Nanobody variants against a fungal octanoyltransferase

The target is an octanoyltransferase from Agaricomycetes, possibly a single domain of the full protein. The binding site combines helical surface with neighboring loops and mixes charged side chains with small hydrophobic patches.

Target sequence: MLPILTHTFRRPLPYLPTLLAQNKIHAFQLENRRVDPDGTPDVVLLLEHRPVYTAGRRQKLDDLEVERDRLQGIGADWVQTDRGGQTTYHGPGQLTVYPLLDIGRNKVPIRDYICNLELSLREHLKIHYKLTHYPSEHTGVFLSPDEKIASIGVHVRHRLTTHGIAMNITKEPTAWFDQVVACGLDGVRAASIEGASGKHVSVPQEAQKFAEIFSKKMGRDLRPLDESHPAIWDIVQDLEQKALAAGPWHNKPTTFR

Starting nanobody, 119 residues: QLQLVESGGGLVQPGGSLRLSCEASGFTFSSALMGWYRQAPGKQRELVAFISKFGTMLYADSVKGRFTISRDNAKNTVYLQMNSLRPEDTAIYYCAALAGIDGEAKLYWGKGTPVTVSS

Here is the predicted structure of the unmutated complex.
Amino acid sequence: MLPILTHTFRRPLPYLPTLLAQNKIHAFQLENRRVDPDGTPDVVLLLEHRPVYTAGRRQKLDDLEVERDRLQGIGADWVQTDRGGQTTYHGPGQLTVYPLLDIGRNKVPIRDYICNLELSLREHLKIHYKLTHYPSEHTGVFLSPDEKIASIGVHVRHRLTTHGIAMNITKEPTAWFDQVVACGLDGVRAASIEGASGKHVSVPQEAQKFAEIFSKKMGRDLRPLDESHPAIWDIVQDLEQKALAAGPWHNKPTTFR
Amino acid sequence: QLQLVESGGGLVQPGGSLRLSCEASGFTFSSALMGWYRQAPGKQRELVAFISKFGTMLYADSVKGRFTISRDNAKNTVYLQMNSLRPEDTAIYYCAALAGIDGEAKLYWGKGTPVTVSS
């Protein structure tokens, strides 16, 4: 059983280039599977995004522009999507993990894959912070009826996964989430490990801890991605360069207090 | 039906103060983001301040440190305290509500209250 290739980014990533990178890796996996079905690597990307709101379909163009302008004005990117759903946030202080796995070859049903992601998040919180999940009919991980700490959103095409999970580490995501309305989740606020535990935490340290739990739950060894996989390595290194070129994060909301 | 009614605008000298109020009805006020936009003659409408249902406040850079947004959920009212007013603050000020209605988040507007800062 081949190890999953892992890469943890050190700088917050711009959303659209990251989405493109996922699609390039997906395309490589799909094509390479045709000629080398047993040797095509699985990949897991661990990262933070630069602040971004991703929007589903909106009712009116005028309302969409005002919301976009408001959210861009506080320093976030805006990405319009064509699927249904609510506007959501990714950004600094949130660990985002994108497993790019062939679940067909690994004989993992989609439901079991999603379950393993949920269990990985729950175990991370319980083992490292003694935070017990609250059972909810809604997707994601809740700490109480009113506190959501992690989200799960996967996409599967040709039995290859993209997207994944996001878990709030520091307190910063809470104030960004406060800027949008999550219909159907009235009274629910974004929680974080820092907020719930009171401990000093960092996304890089949590990424390392989470990767170990993810490896165990998936039953797969992890190995750092390197130059021995040049097609994937080049995609990831290009994304590292785009993150560097985007510069420091400068446009923080100054009244998140 | 949803309504946003602004009050407290008027004429004031530079350096003066005004307090705007916006009384809301027709939606669950405590679940909405509330805020203020403004539009000066010949300019596009711009954000002034927002306050979340959890009290997280957001200000435009041009008003930061001079304006304070607050809300009183018991009175379904959002306030904008405007201090150290400048002529460039002259505008029509609009109350805004971002509320979830029928499973969709939608932005609602009041009719506006004029503010003139002039010597």

Numbering runs sequentially along each chain and follows no antibody scheme. At the start, binder Y37, L107 and W109 gather around target V66, while binder L47 and F50 lie against target R70. CDR2 covers target D178 and R189, and CDR3 meets target V181. All structures and binding effects here come from computer modelling rather than measurement. Each design is compared with the baseline, the best design up to that point.

1. F54→Y, in CDR2, is computed to be unfavorable. The phenylalanine rests against target D178 and R189, and tyrosine adds only a hydroxyl to its ring. The variant cannot be placed reliably on the target, so its contacts offer no explanation. The starting design remains the baseline.

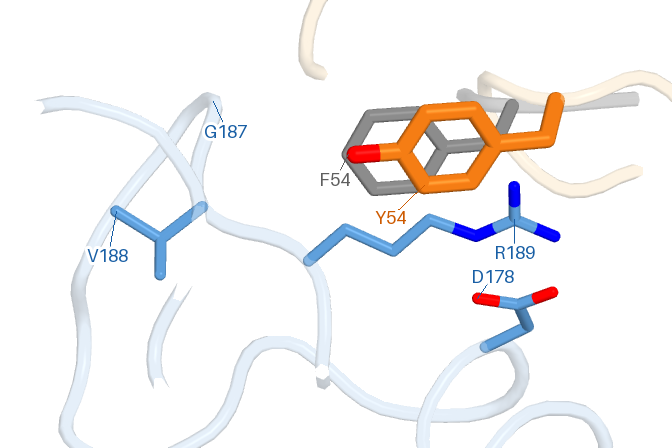
F54→Y, with the old side chain in gray, the new one in orange, and target D178, G187, V188 and R189 in blue. These views use one predicted model apiece and draw its polar contacts as dashes; a bond that most other predictions lack is treated as absent in the text.

2. With K53→R, also in CDR2, the modelled interaction gets stronger. Lysine only grazes target L185, D186 and G187, whereas arginine hydrogen-bonds to the backbone of target V180, D186 and V188. Its broad guanidinium group can donate in several directions, which probably suits this loop's carbonyls. Binder S31 also gains contact with target D186, and binder L33 with target V181. R53 is carried forward.

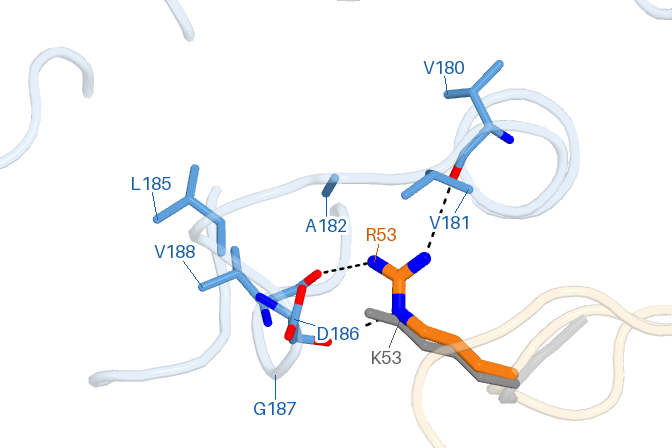
K53→R beside target V180, V181, A182 and L185 through V188.

3. F54→Y, now in the presence of R53, has a negative predicted effect. The ring stays against target R189 but leaves D178. Binder R53 loses its bond to target V188, and the contacts just gained by binder S31 and L33 disappear. Accommodating the hydroxyl may disturb the surrounding fit, and F54 stays.

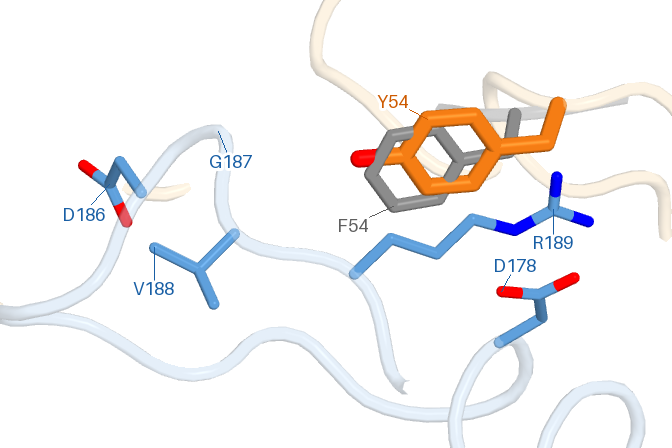
F54→Y near target D178 and D186 through R189.

4. L33→R, in CDR1, makes the modelled interaction much weaker. Leucine nestles against target Q179, V180 and V181, while the arginine variant has no dependable binding geometry. A long, charged side chain plausibly fits poorly beside these valines. The baseline keeps leucine.

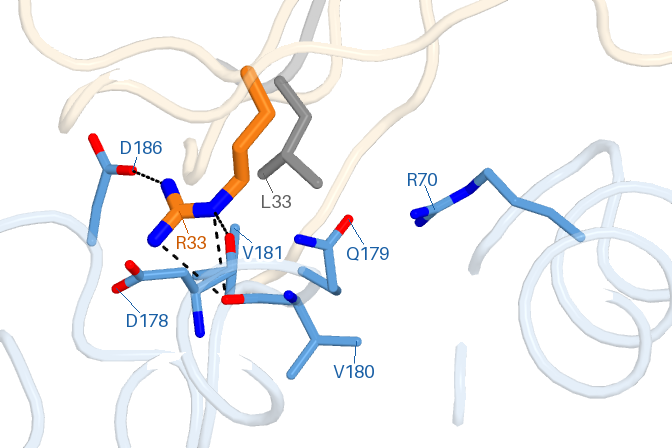
L33→R with target R70, D178 through V181, and D186.

5. For A99→E, in CDR3, the predicted effect is strongly negative. Alanine makes only glancing contact with target V181, and the variant's placement is uncertain. There may be little room for a larger, charged group, but the contacts do not establish a cause. The mutation is dropped.

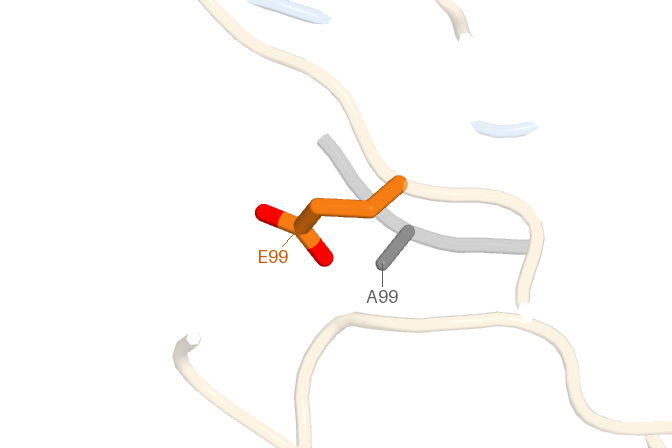
A99→E, with no target residue close enough to be drawn.

6. G103→H, further along CDR3, is computed to be unfavorable. Glycine brushes target Q86 and C183, and histidine brushes only C183. So small a difference explains little, although the loop may depend on glycine's backbone freedom. G103 is retained.

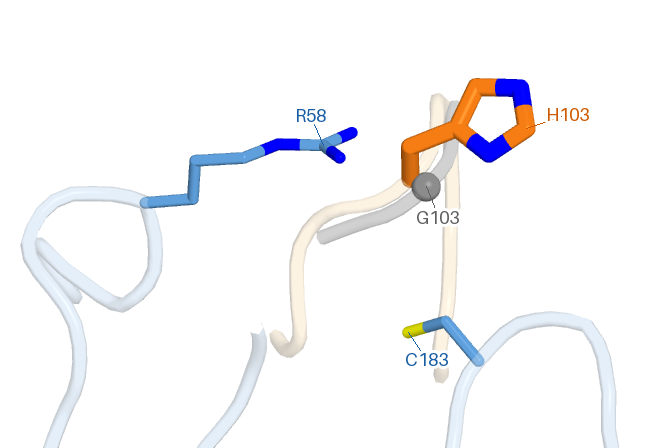
G103→H near target R58 and C183.

7. L33→Y is computed to be highly unfavorable. Leucine's fit against target Q179 through V181 gives way to a complex too uncertain to interpret. Tyrosine is uncharged, so taken with arginine it suggests that size or shape matters at this CDR1 position. The baseline is unchanged.

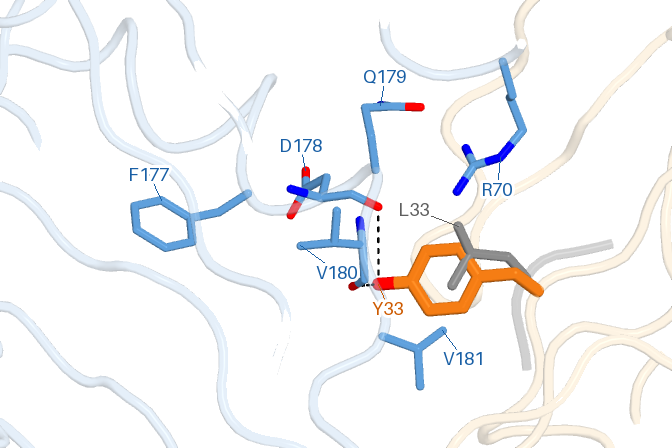
L33→Y with target R70 and F177 through V181.

8. With F50→K, in CDR2, the modelled interaction gets far weaker. Phenylalanine lies against target R70, and aromatic rings are generally good partners for arginine. Lysine would put a positive charge beside another, though repulsion remains an inference because no reliable arrangement emerges. F50 stays.

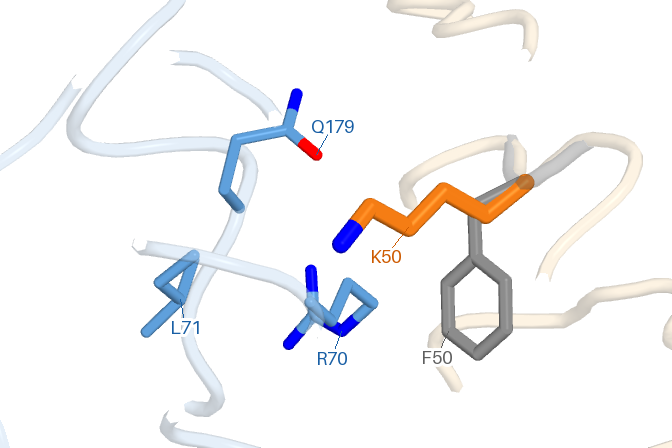
F50→K laid onto the baseline's pose, with target R70, L71 and Q179.

9. L107→E, in CDR3, has a large negative predicted effect. Leucine sits against target V66, while glutamate only skims D63, V66 and E67. The two acidic target residues probably repel the new carboxylate. Elsewhere, binder T56 loses its contact with target A175 and its hydrogen bond to R189. The mutation is not kept.

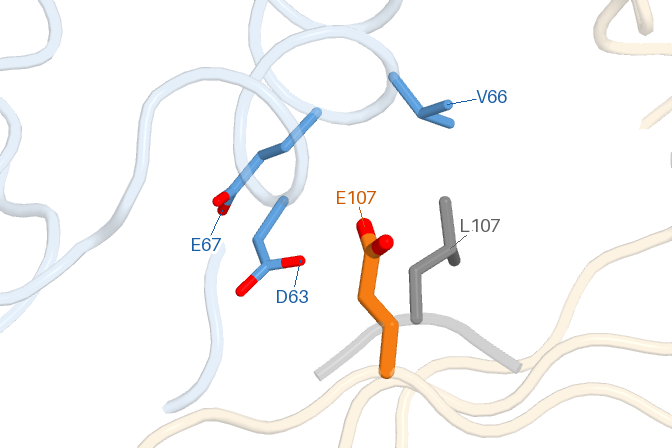
L107→E beside target D63, V66 and E67.

10. L33→H weakens the modelled interaction. Histidine hydrogen-bonds to the backbone of target V180 but gives up leucine's packing. Binder S31 parts from target D186, and binder R53 and T56 lose their bonds to target V188 and R189, respectively. The new polar contact apparently cannot replace a snug aliphatic fit, and L33 remains.

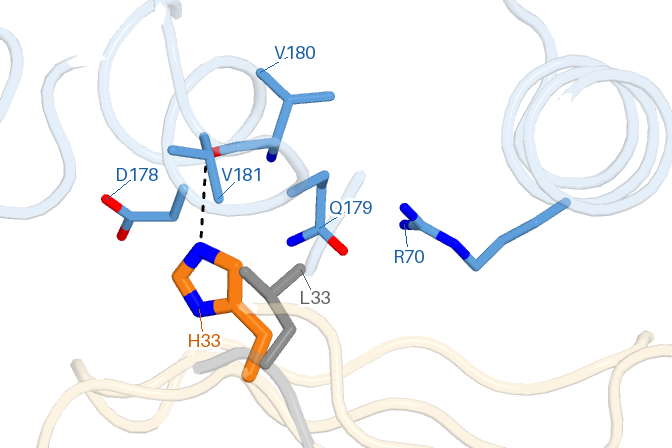
L33→H with target R70 and D178 through V181.

11. S52→M, in CDR2, is computed to be strongly unfavorable. Serine contacts target D178, whereas the longer methionine meets Q179 and the binder shifts. Binder L47 gains contact with target F256, and binder K64 bonds to target T255. However, binder L33 leaves target V181, and binder T56 loses both target A175 and its bond to D178. Methionine may be too long and nonpolar for this spot, and it is discarded.

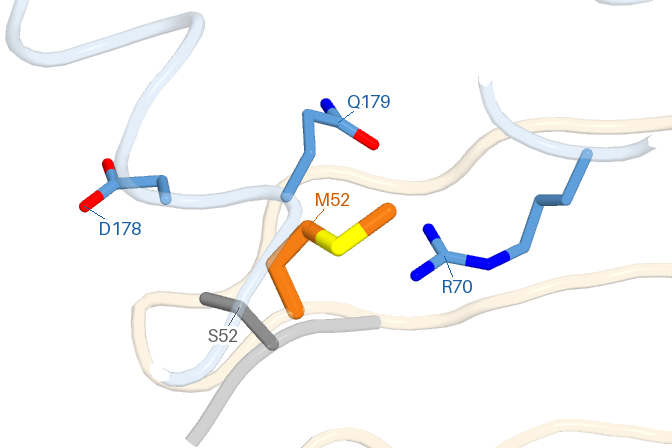
S52→M near target R70, D178 and Q179.

12. For S52→N/L107→N, in CDR2 and CDR3, the predicted effect is positive. Closer packing gives way to light contact at both positions, with N52 near target D178 and Q179 and N107 near target D63 and E67. The binder shifts, bringing its L47 against target F256, its R53 against target G187 and its K64 into a hydrogen bond with target T255. Binder S31, L33 and T56 lose contact with target D186, V181 and A175, respectively. Several of these changes also accompany S52→M, so they do not readily explain the result. Neither mutation can be credited alone, and both enter the baseline.

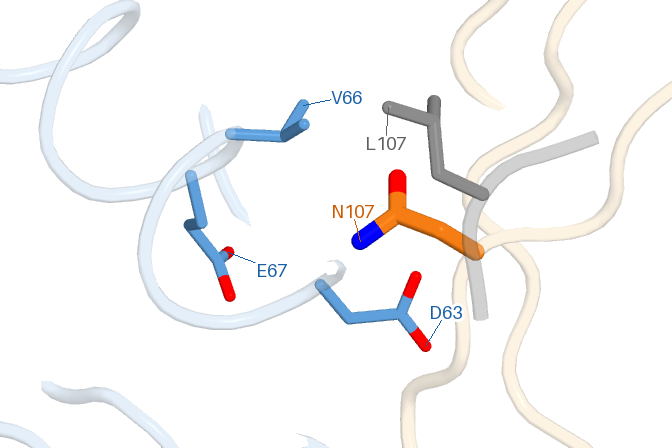
L107→N beside target D63, V66 and E67.

13. After F50→Q, the modelled interaction is weaker. The baseline's ring touches target R70 and F256, and glutamine trades this packing for hydrogen bonds to R70 and Q179. Binder L33 also leaves target V180, while binder K64 and A105 lose their bonds to target T255 and Q86. As with lysine, losing the aromatic surface seems costly. F50 is kept.

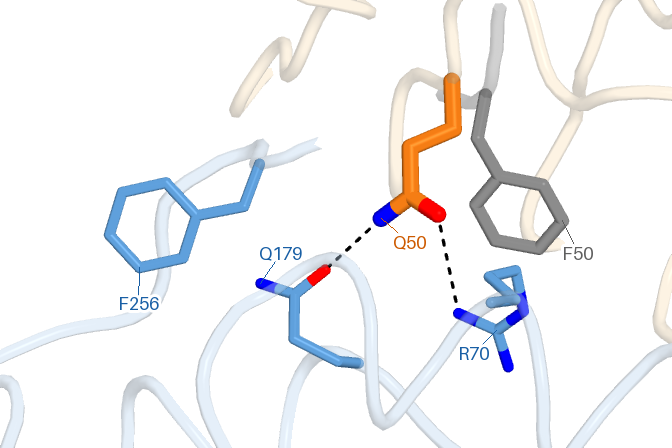
F50→Q with target R70, Q179 and F256.

14. N107→Y is computed to be favorable. Where asparagine scarcely reaches the target helix, tyrosine lies along D63, V66 and E67. Its backbone hydrogen-bonds to target D63, and its side chain to E67 and R70. A neutral ring with a polar tip probably suits this partly hydrophobic, partly charged surface. Although binder L33 loses target V180 and binder K64 loses its bond to target T255, Y107 is carried forward.

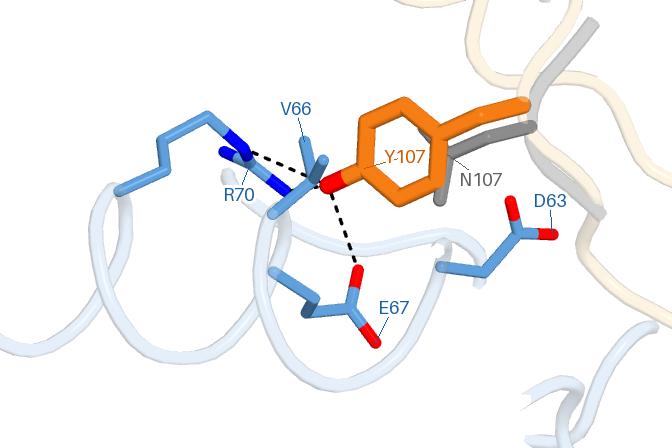
N107→Y beside target D63, V66, E67 and R70.

The best design overall is design 14, which carries S52→N/K53→R/L107→Y relative to the start. Its modelled interaction is much stronger than the starting design's, and its interface is predicted with confidence.

Final sequence: QLQLVESGGGLVQPGGSLRLSCEASGFTFSSALMGWYRQAPGKQRELVAFINRFGTMLYADSVKGRFTISRDNAKNTVYLQMNSLRPEDTAIYYCAALAGIDGEAKYYWGKGTPVTVSS

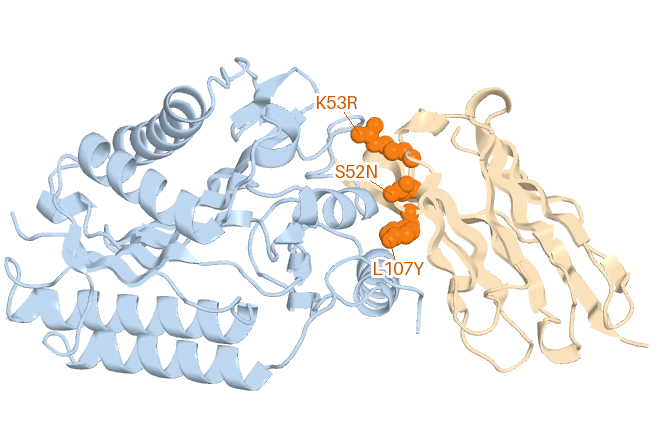
The whole final complex, with the target in pale blue, the binder in pale orange and the side chains that differ from the start as orange spheres.

Along the target helix from D63 to I74, the predictions favor aromatic and aliphatic side chains. Binder Y37, Y107 and W109 surround target V66, with Y107 also bonding to the charged residues nearby. Binder L47, F50 and L58 link target R70 and I74 to F256, whose backbone pairs with that of binder Y59 and D61.

Across target D178 to R189, they favor arginine at binder position 53 to bond with the loop backbone, and phenylalanine at 54. A compact polar residue appears to suit 52, where the final asparagine bonds to the backbone of target D178. Binder L33 supplies nonpolar packing against target Q179, as binder L98 and A105 do against target V181.

The predictions disfavor glutamate at binder position 107, lysine at 50, methionine at 52, tyrosine at 54, and the larger residues tried at 33, 99 and 103. At 33 and 50, they prefer the existing packing to hydrogen bonds gained at its expense.